# A minibinder against a DUF1273 domain-containing protein

The binder covered a mostly helical surface of a DUF1273 domain-containing protein from Bacillota, where hydrophobic side chains lay among charged ones. Every structure and binding outcome described here was computed, and none was measured.

Target sequence: MRKDITEYKMATITGRQLKIEQTELPENIRRVAFTGHRDLKKYPDFSALKLYEAAEKCILRGAKEFYCGMARGFDLLAGECVLSLKKLYPDIKLVAYIPFETQYETMTDEEIARYMHLKDCADPLLSETFFDSYVRWCMTYRDDRLVEKADVLIAFLREEKGGTAYTVKKFLRKKGDAVLYV

Starting binder, 72 residues: MSEEMSDEELEEFVKELLEEELEKNGFYYPGDFKSLYISLLRFADERGFSDEQIKRVMRVYIIVILEYLIER

This is the structural model for those sequences.
Amino acid sequence: MRKDITEYKMATITGRQLKIEQTELPENIRRVAFTGHRDLKKYPDFSALKLYEAAEKCILRGAKEFYCGMARGFDLLAGECVLSLKKLYPDIKLVAYIPFETQYETMTDEEIARYMHLKDCADPLLSETFFDSYVRWCMTYRDDRLVEKADVLIAFLREEKGGTAYTVKKFLRKKGDAVLYV
Amino acid sequence: MSEEMSDEELEEFVKELLEEELEKNGFYYPGDFKSLYISLLRFADERGFSDEQIKRVMRVYIIVILEYLIER
Repeated sequence: MRKDITEYKMATITGRQLKIEQTELPENIRRVAFTGHRDLKKYPDFSALKLYEAAEKCILRGAKEFYCGMARGFDLLAGECVLSLKKLYPDIKLVAYIPFETQYETMTDEEIARYMHLKDCADPLLSETFFDSYVRWCMTYRDDRLVEKADVLIAFLREEKGGTAYTVKKFLRKKGDAVLYV
Repeated sequence: MSEEMSDEELEEFVKELLEEELEKNGFYYPGDFKSLYISLLRFADERGFSDEQIKRVMRVYIIVILEYLIER
């Protein structure tokens, strides 16, 4: 029985095909990374359902570790998706890859509360904070570490330029085509 | 197993429980929604839901939570 709320609104990302069913994932996934835009409200076609389905598909293929860059927007929601899925799949881990200690300082109070909760729940052995303070290239350094770790990339990509596009392009060049676009 | 609630009815039920949880916490972000999760497990147990039905309820729960968080 496939009648669930996901079928009514799976449709469409304008100009971008859903690749979830078309992407051949590795047989033995272990590590998944997220990349996506910082302002979800800017993109009304974003679908929480597609994010959930991409992450669960990876879990069912063996994924255990989910790497999150902890930026506002997509990253925070992706981390929360992982924590919710952990209630069904207790063995999975959220891993926080934080570019610098005070990444949260420009966030709203609500975003900071979400950020701190995710950080508290993330695996303390696998998670890393790369720099004590902001340096010009800290975001790129963090993104490169996500690409290095990931077997599969879950990407919310709607722009041709920017950090998300950079990360997706680097993954495709260095790791292969296992990108799930949400 | 026969379903008595549609997906839309389940979604509305979960949204009502979420609103109750937020009212109890003074609309403060609770951090993990654990009380809502426990309430849904109790609801499923009282109705004798199979493992498959519980997965369906949990899928709806997760989607509702994520949609709420998008608005924040």

The binder's third helix lay across target Tyr52, Leu77 and Ser84 and ended near Arg114, while its second helix passed target Lys87. All substitutions were in the binder, each made on the best design so far.

## 1. Gly31 to Lys, Leu66 to Asn

Changing Gly31 to Lys and Leu66 to Asn was predicted to impair binding severely. Leu66, in the third helix, had nestled among target Ala48, Leu77, Glu80 and Cys81, while Gly31 only grazed target His117. The variant could not be placed reliably. Burying a polar amide was a plausible cause, though Lys31 may have contributed.

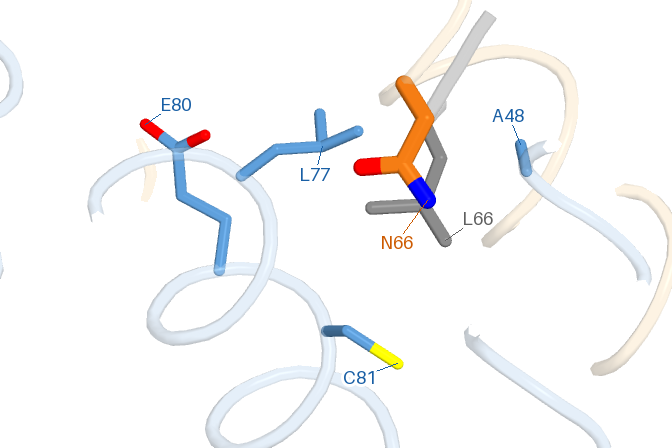
Leu66 to Asn, overlaid on the earlier pose near target Ala48, Leu77, Glu80 and Cys81, with the old side chain gray, the new orange and the target blue. In every panel, a dashed line is a polar contact in that particular model; the description keeps to bonds found in a majority of the models.

## 2. Tyr29 to Val, Leu69 to Ile

With Tyr29 to Val and Leu69 to Ile, the design ranked worse than the start. Loop residue Tyr29 had rested against target Ala113 and Arg114, which valine did not reach. Ile69 touched target Leu77 and Glu80 but lost leucine's packing and backbone hydrogen bond with Arg114. Both substitutions thus loosened contact with the same arginine.

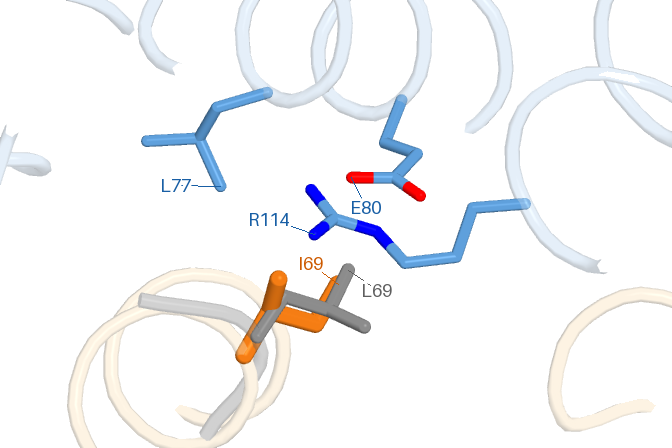
Leu69 to Ile, with target Leu77, Glu80 and Arg114.

## 3. Glu8 to Tyr, Tyr37 to Gln

Substituting Glu8 to Tyr and Tyr37 to Gln gave a poorer predicted binder. Position 8, in the first helix, made no lasting target contact either way. Gln37 still met target Lys87, but perhaps covered its aliphatic stem less well than a ring. Binder Ile62 also lost target Leu85.

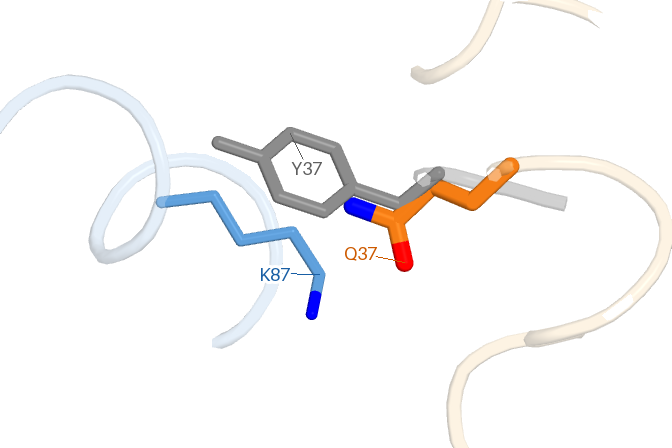
Tyr37 to Gln, beside target Lys87.

## 4. Lys34 to Asp

Lys34 to Asp was predicted to improve binding. The lysine, in the second helix, had no stable partner, whereas aspartate formed a salt bridge with target Lys87. Reversing the charge probably turned an unfavorable neighbor into an attractive one. Binder Met58 also gained contact with Lys87, and Asp34 was carried forward.

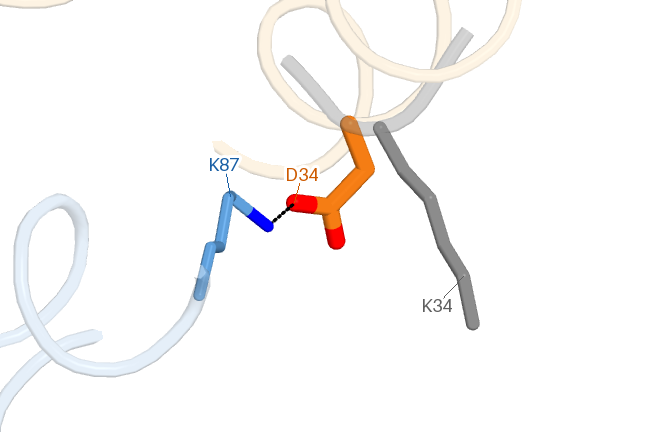
Lys34 to Asp, beside target Lys87.

## 5. Tyr29 to Asn, Tyr37 to Phe

The modelled interface deteriorated with Tyr29 to Asn and Tyr37 to Phe. Tyr29 had been touching target Glu80, Arg114 and His117, and asparagine held none of them. Phe37 stayed against target Lys87. The loop's loss was the more visible, but the missing hydroxyl at 37 could also have mattered.

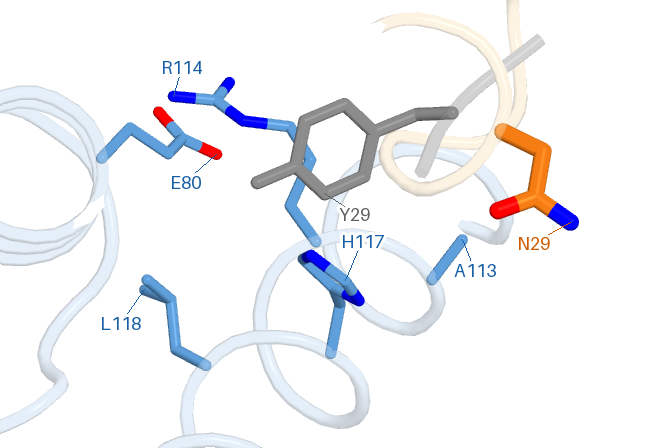
Tyr29 to Asn, near target Glu80, Arg114 and His117.

## 6. Tyr61 to Gly, Ile63 to Ala, Arg72 to Gln

Tyr61 to Gly, Ile63 to Ala and Arg72 to Gln together scored below the best design so far. Ala63 kept target Leu49 but lost Tyr52, and Gln72 gave up the terminal salt bridge to target Glu110. Tyr61 had only brushed the target, although glycine may have destabilized the third helix.

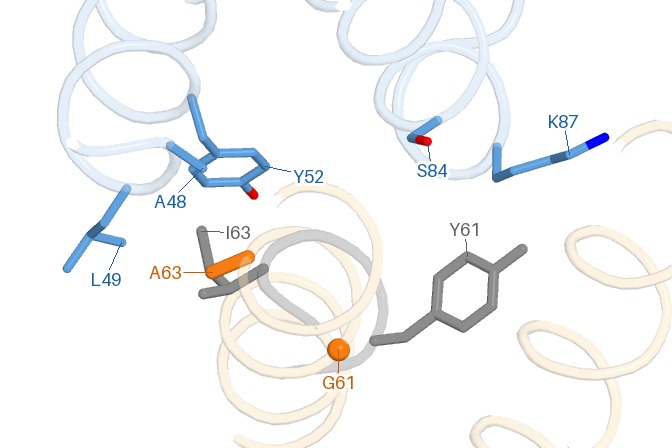
Ile63 to Ala and Tyr61 to Gly, with target Leu49, Tyr52, Ser84 and Lys87.

## 7. Pro30 to Ile, Ile62 to Ser, Ile63 to Val

Combining Pro30 to Ile, Ile62 to Ser and Ile63 to Val produced a better predicted binder. Position 30 moved its contact from target His117 to Glu80. Ser62 lost target Leu85 but kept Tyr52 and hydrogen-bonded to Ser84, while Val63 traded target Tyr52 for Ala48 and retained Leu49. Smaller side chains may have let the third helix settle, since binder Ile70 now reached target Leu40. All three were kept, their individual contributions unresolved.

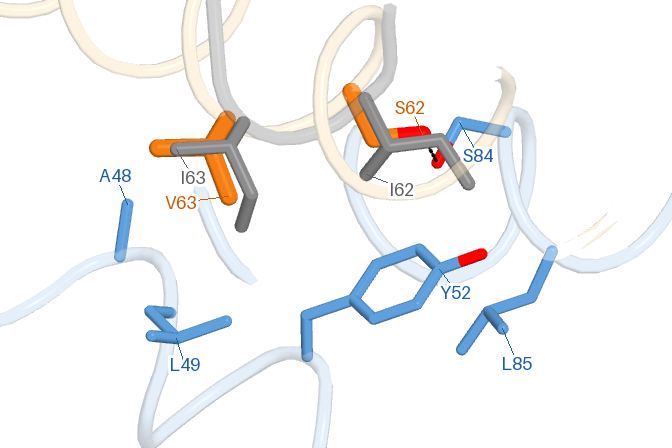
Ile62 to Ser and Ile63 to Val, with target Ala48, Leu49, Tyr52 and Ser84.

## 8. Leu66 to Gln, Arg72 to Lys

The design carrying Leu66 to Gln and Arg72 to Lys ranked worse. Gln66 hydrogen-bonded to the backbone of target Leu77 but lost Glu80 and Cys81, and binder Ser62 lost its bond to target Ser84. Lys72 did touch target Glu110. As with asparagine, a polar group seemed a poor exchange for leucine's fit.

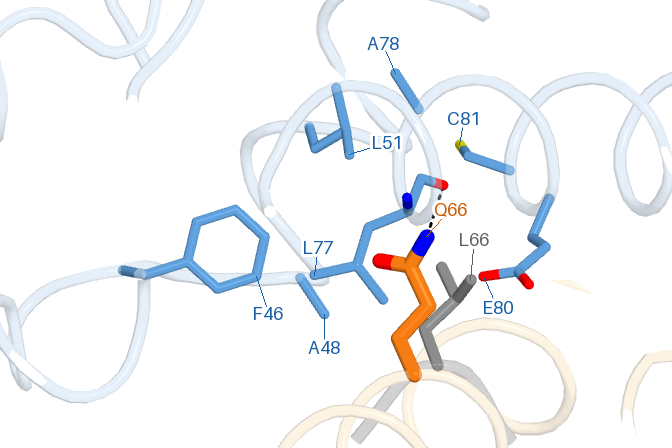
Leu66 to Gln, among target Ala48, Leu77, Glu80 and Cys81.

## 9. Tyr29 to Leu, Glu71 to Gln

Tyr29 to Leu with Glu71 to Gln left predicted binding about the same. Leucine preserved the contacts with target Arg114 and His117 and added Ala113, suggesting that a ring was unnecessary. Gln71 made a backbone hydrogen bond to target Lys41, without net benefit. Neither was kept.

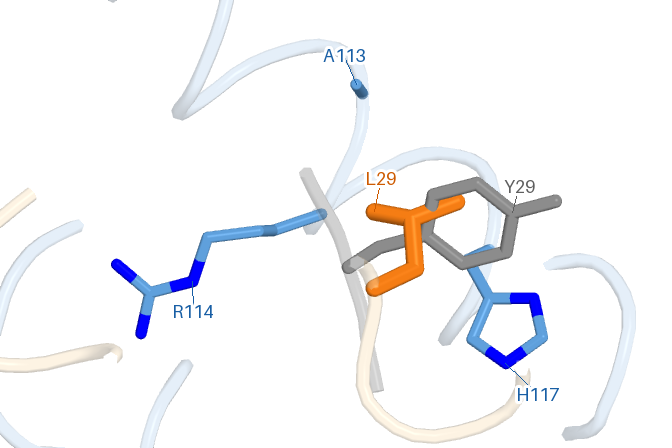
Tyr29 to Leu, with target Ala113, Arg114 and His117.

## 10. Tyr29 to Gly, Lys55 to Arg, Tyr61 to Phe

With Tyr29 to Gly, Lys55 to Arg and Tyr61 to Phe, the ranking was essentially unchanged. Gly29 lost target Arg114 and His117, but binder Phe27 picked up target Glu110 and Arg114, possibly compensating. Arg55, like lysine, only skimmed target Leu88 and Tyr89, and Phe61 had no persistent contact. None was carried forward.

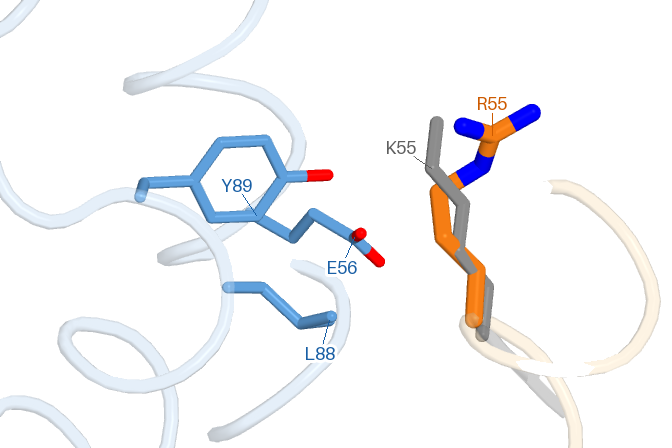
Lys55 to Arg, near target Glu56, Leu88 and Tyr89.

## 11. Ile30 to Leu, Tyr37 to Phe, Ser62 to Ile

Ile30 to Leu, Tyr37 to Phe and Ser62 to Ile scored level with the best design so far. Leu30 added target Leu83 and His117, and Phe37 remained on target Lys87. Ile62 regained target Leu85 at the cost of the Ser84 hydrogen bond, while binder Asp34 lost its salt bridge. Gains and losses may have cancelled, and the set was dropped.

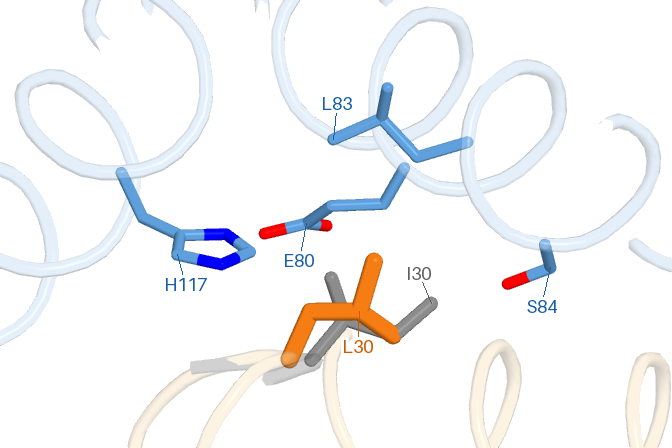
Ile30 to Leu, with target Glu80, Leu83 and His117.

## 12. Tyr29 to Glu, Ser62 to Gly, Leu69 to Met

Introducing Tyr29 to Glu, Ser62 to Gly and Leu69 to Met was predicted to impair binding. Glu29 found no lasting partner, and Gly62, lacking a hydroxyl, hardly met target Tyr52 and Ser84. Met69 stayed against target Glu80 and Arg114 but lost the backbone hydrogen bond. Any of these could have contributed.

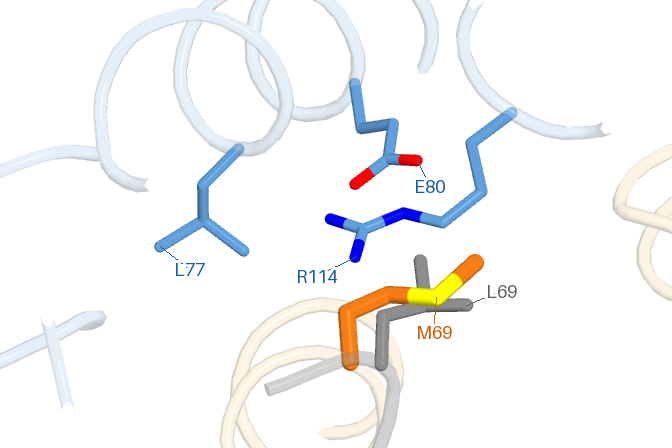
Leu69 to Met, with target Leu77, Glu80 and Arg114.

## 13. Ser62 to Asp, Leu69 to Tyr, Glu71 to Arg

Ser62 to Asp, Leu69 to Tyr and Glu71 to Arg ranked far worse. No dependable binding arrangement emerged, so explanations were tentative. Aspartate may have buried a charge between target Tyr52 and Ser84, tyrosine may have crowded target Glu80 and Arg114, and arginine may have repelled target Lys41.

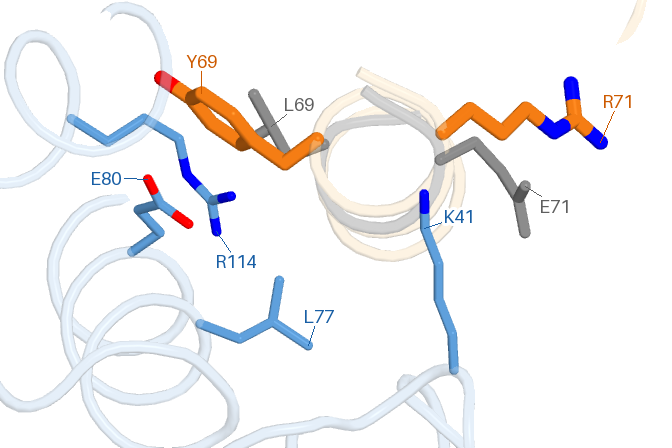
Leu69 to Tyr and Glu71 to Arg, overlaid on the earlier pose near target Lys41, Glu80 and Arg114.

## 14. Tyr29 to Asn, Val63 to Thr

The modelled interface improved with Tyr29 to Asn and Val63 to Thr, and both were kept. Asn29 retained target His117 but lost Arg114; Thr63 retained target Leu49 but lost Ala48. These contacts did not explain the gain. Asn29 had also appeared in the poorer design 5, so its companion substitution or the altered background probably mattered.

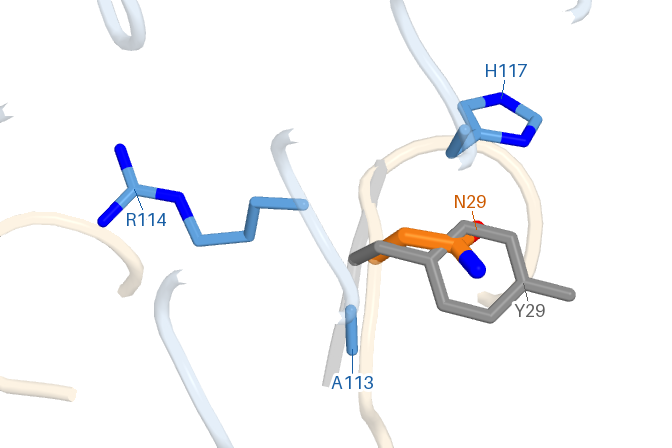
Tyr29 to Asn, near target Ala113, Arg114 and His117.

## 15. Leu41 to Tyr

Leu41 to Tyr made no clear difference to predicted binding. Neither side chain at this second-helix position engaged the target consistently, so the larger ring apparently had little to offer. Leucine stayed.

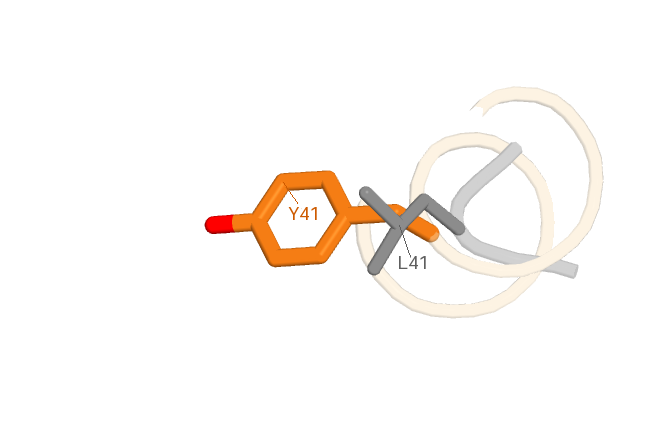
Leu41 to Tyr, with no target residue close enough to draw.

## 16. Leu69 to Asn

Leu69 to Asn gave a poorer predicted binder. Asparagine kept the contacts with target Arg114 and hydrogen-bonded to Glu80, where leucine had packed. Meanwhile binder Asn29 lost target His117, and binder Ile30 lost target Glu80 and Leu83. Leucine's shape may have helped seat this neighboring segment.

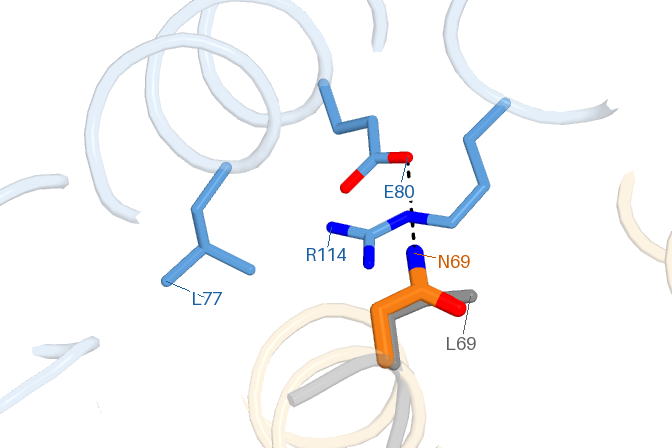
Leu69 to Asn, with target Leu77, Glu80 and Arg114.

## 17. Asp32 to Asn, Tyr37 to Phe

Asp32 to Asn plus Tyr37 to Phe scored below the best design so far. Position 32, in the second helix, had no steady target partner before or after, and Phe37 still lay against target Lys87. Binder Ile30 lost target Leu83, but the contacts offered little further explanation.

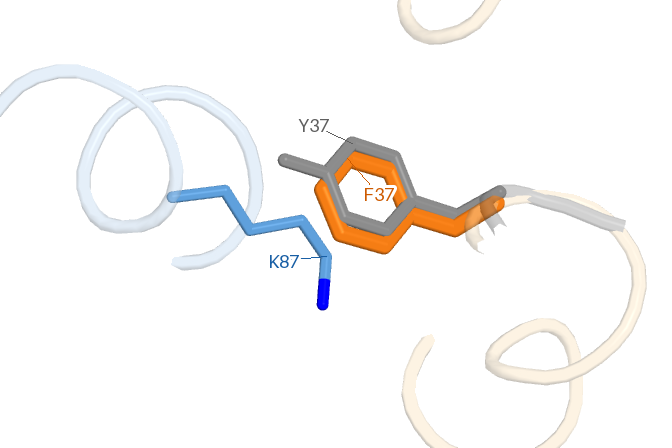
Tyr37 to Phe, beside target Lys87.

## 18. Asp32 to Asn, Leu41 to Tyr

Pairing Asp32 to Asn with Leu41 to Tyr also ranked worse. Neither position held a target contact. Since Tyr41 alone had been neutral, Asn32 was the likelier cause. Aspartate may have stabilized its helix or attracted target Lys87, with which it had formed a salt bridge in design 2.

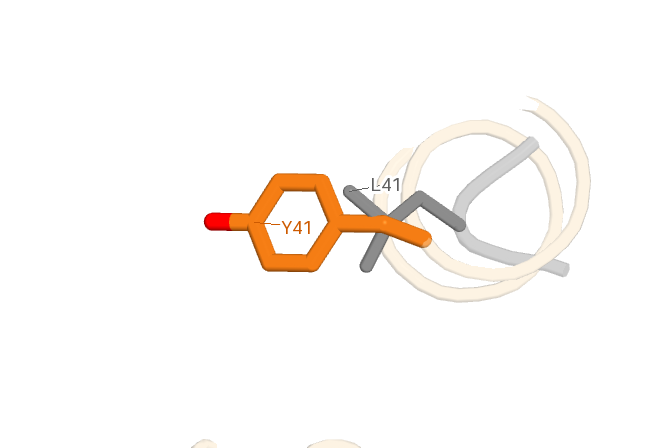
Leu41 to Tyr, with no target residue within drawing range.

## What the predictions favored

Design 14 was the overall best, with a confidently modelled interface, and ranked far better than the start. It carried Tyr29 to Asn, Pro30 to Ile, Lys34 to Asp, Ile62 to Ser and Ile63 to Thr.

Final binder: MSEEMSDEELEEFVKELLEEELEKNGFYNIGDFDSLYISLLRFADERGFSDEQIKRVMRVYSTVILEYLIER

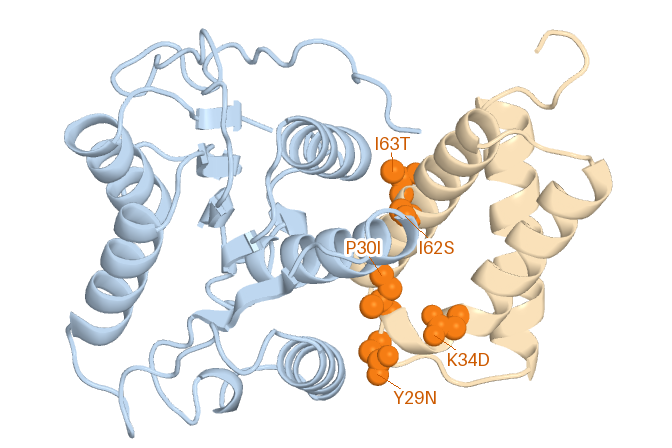
The final complex, with the target pale blue, the binder pale orange and side chains differing from the start as orange spheres.

The predictions favored a hydrophobic core on the binder's third helix: Leu66 among target Ala48, Leu77, Glu80 and Cys81, and Leu69 against target Glu80 and Arg114. Ile70, never varied, covered target Leu40, Phe46 and Leu77. Alongside, small hydroxyl-bearing residues suited the site, with Ser62 bonding to target Ser84 and Thr63 meeting target Leu49, although isoleucine at 62 was tolerated in combination.

On the second helix, they favored Asp34 and Tyr37 beside target Lys87, an aliphatic residue at 30 near target Glu80 and Leu83, and a retained Asp32. Binder position 29 accepted varied side chains, depending on context. The choices to avoid were amides at 66 and any tested replacement of Leu69, and, less certainly, glycine or aspartate at 62. New hydrogen bonds did not make up for lost leucine packing in these models.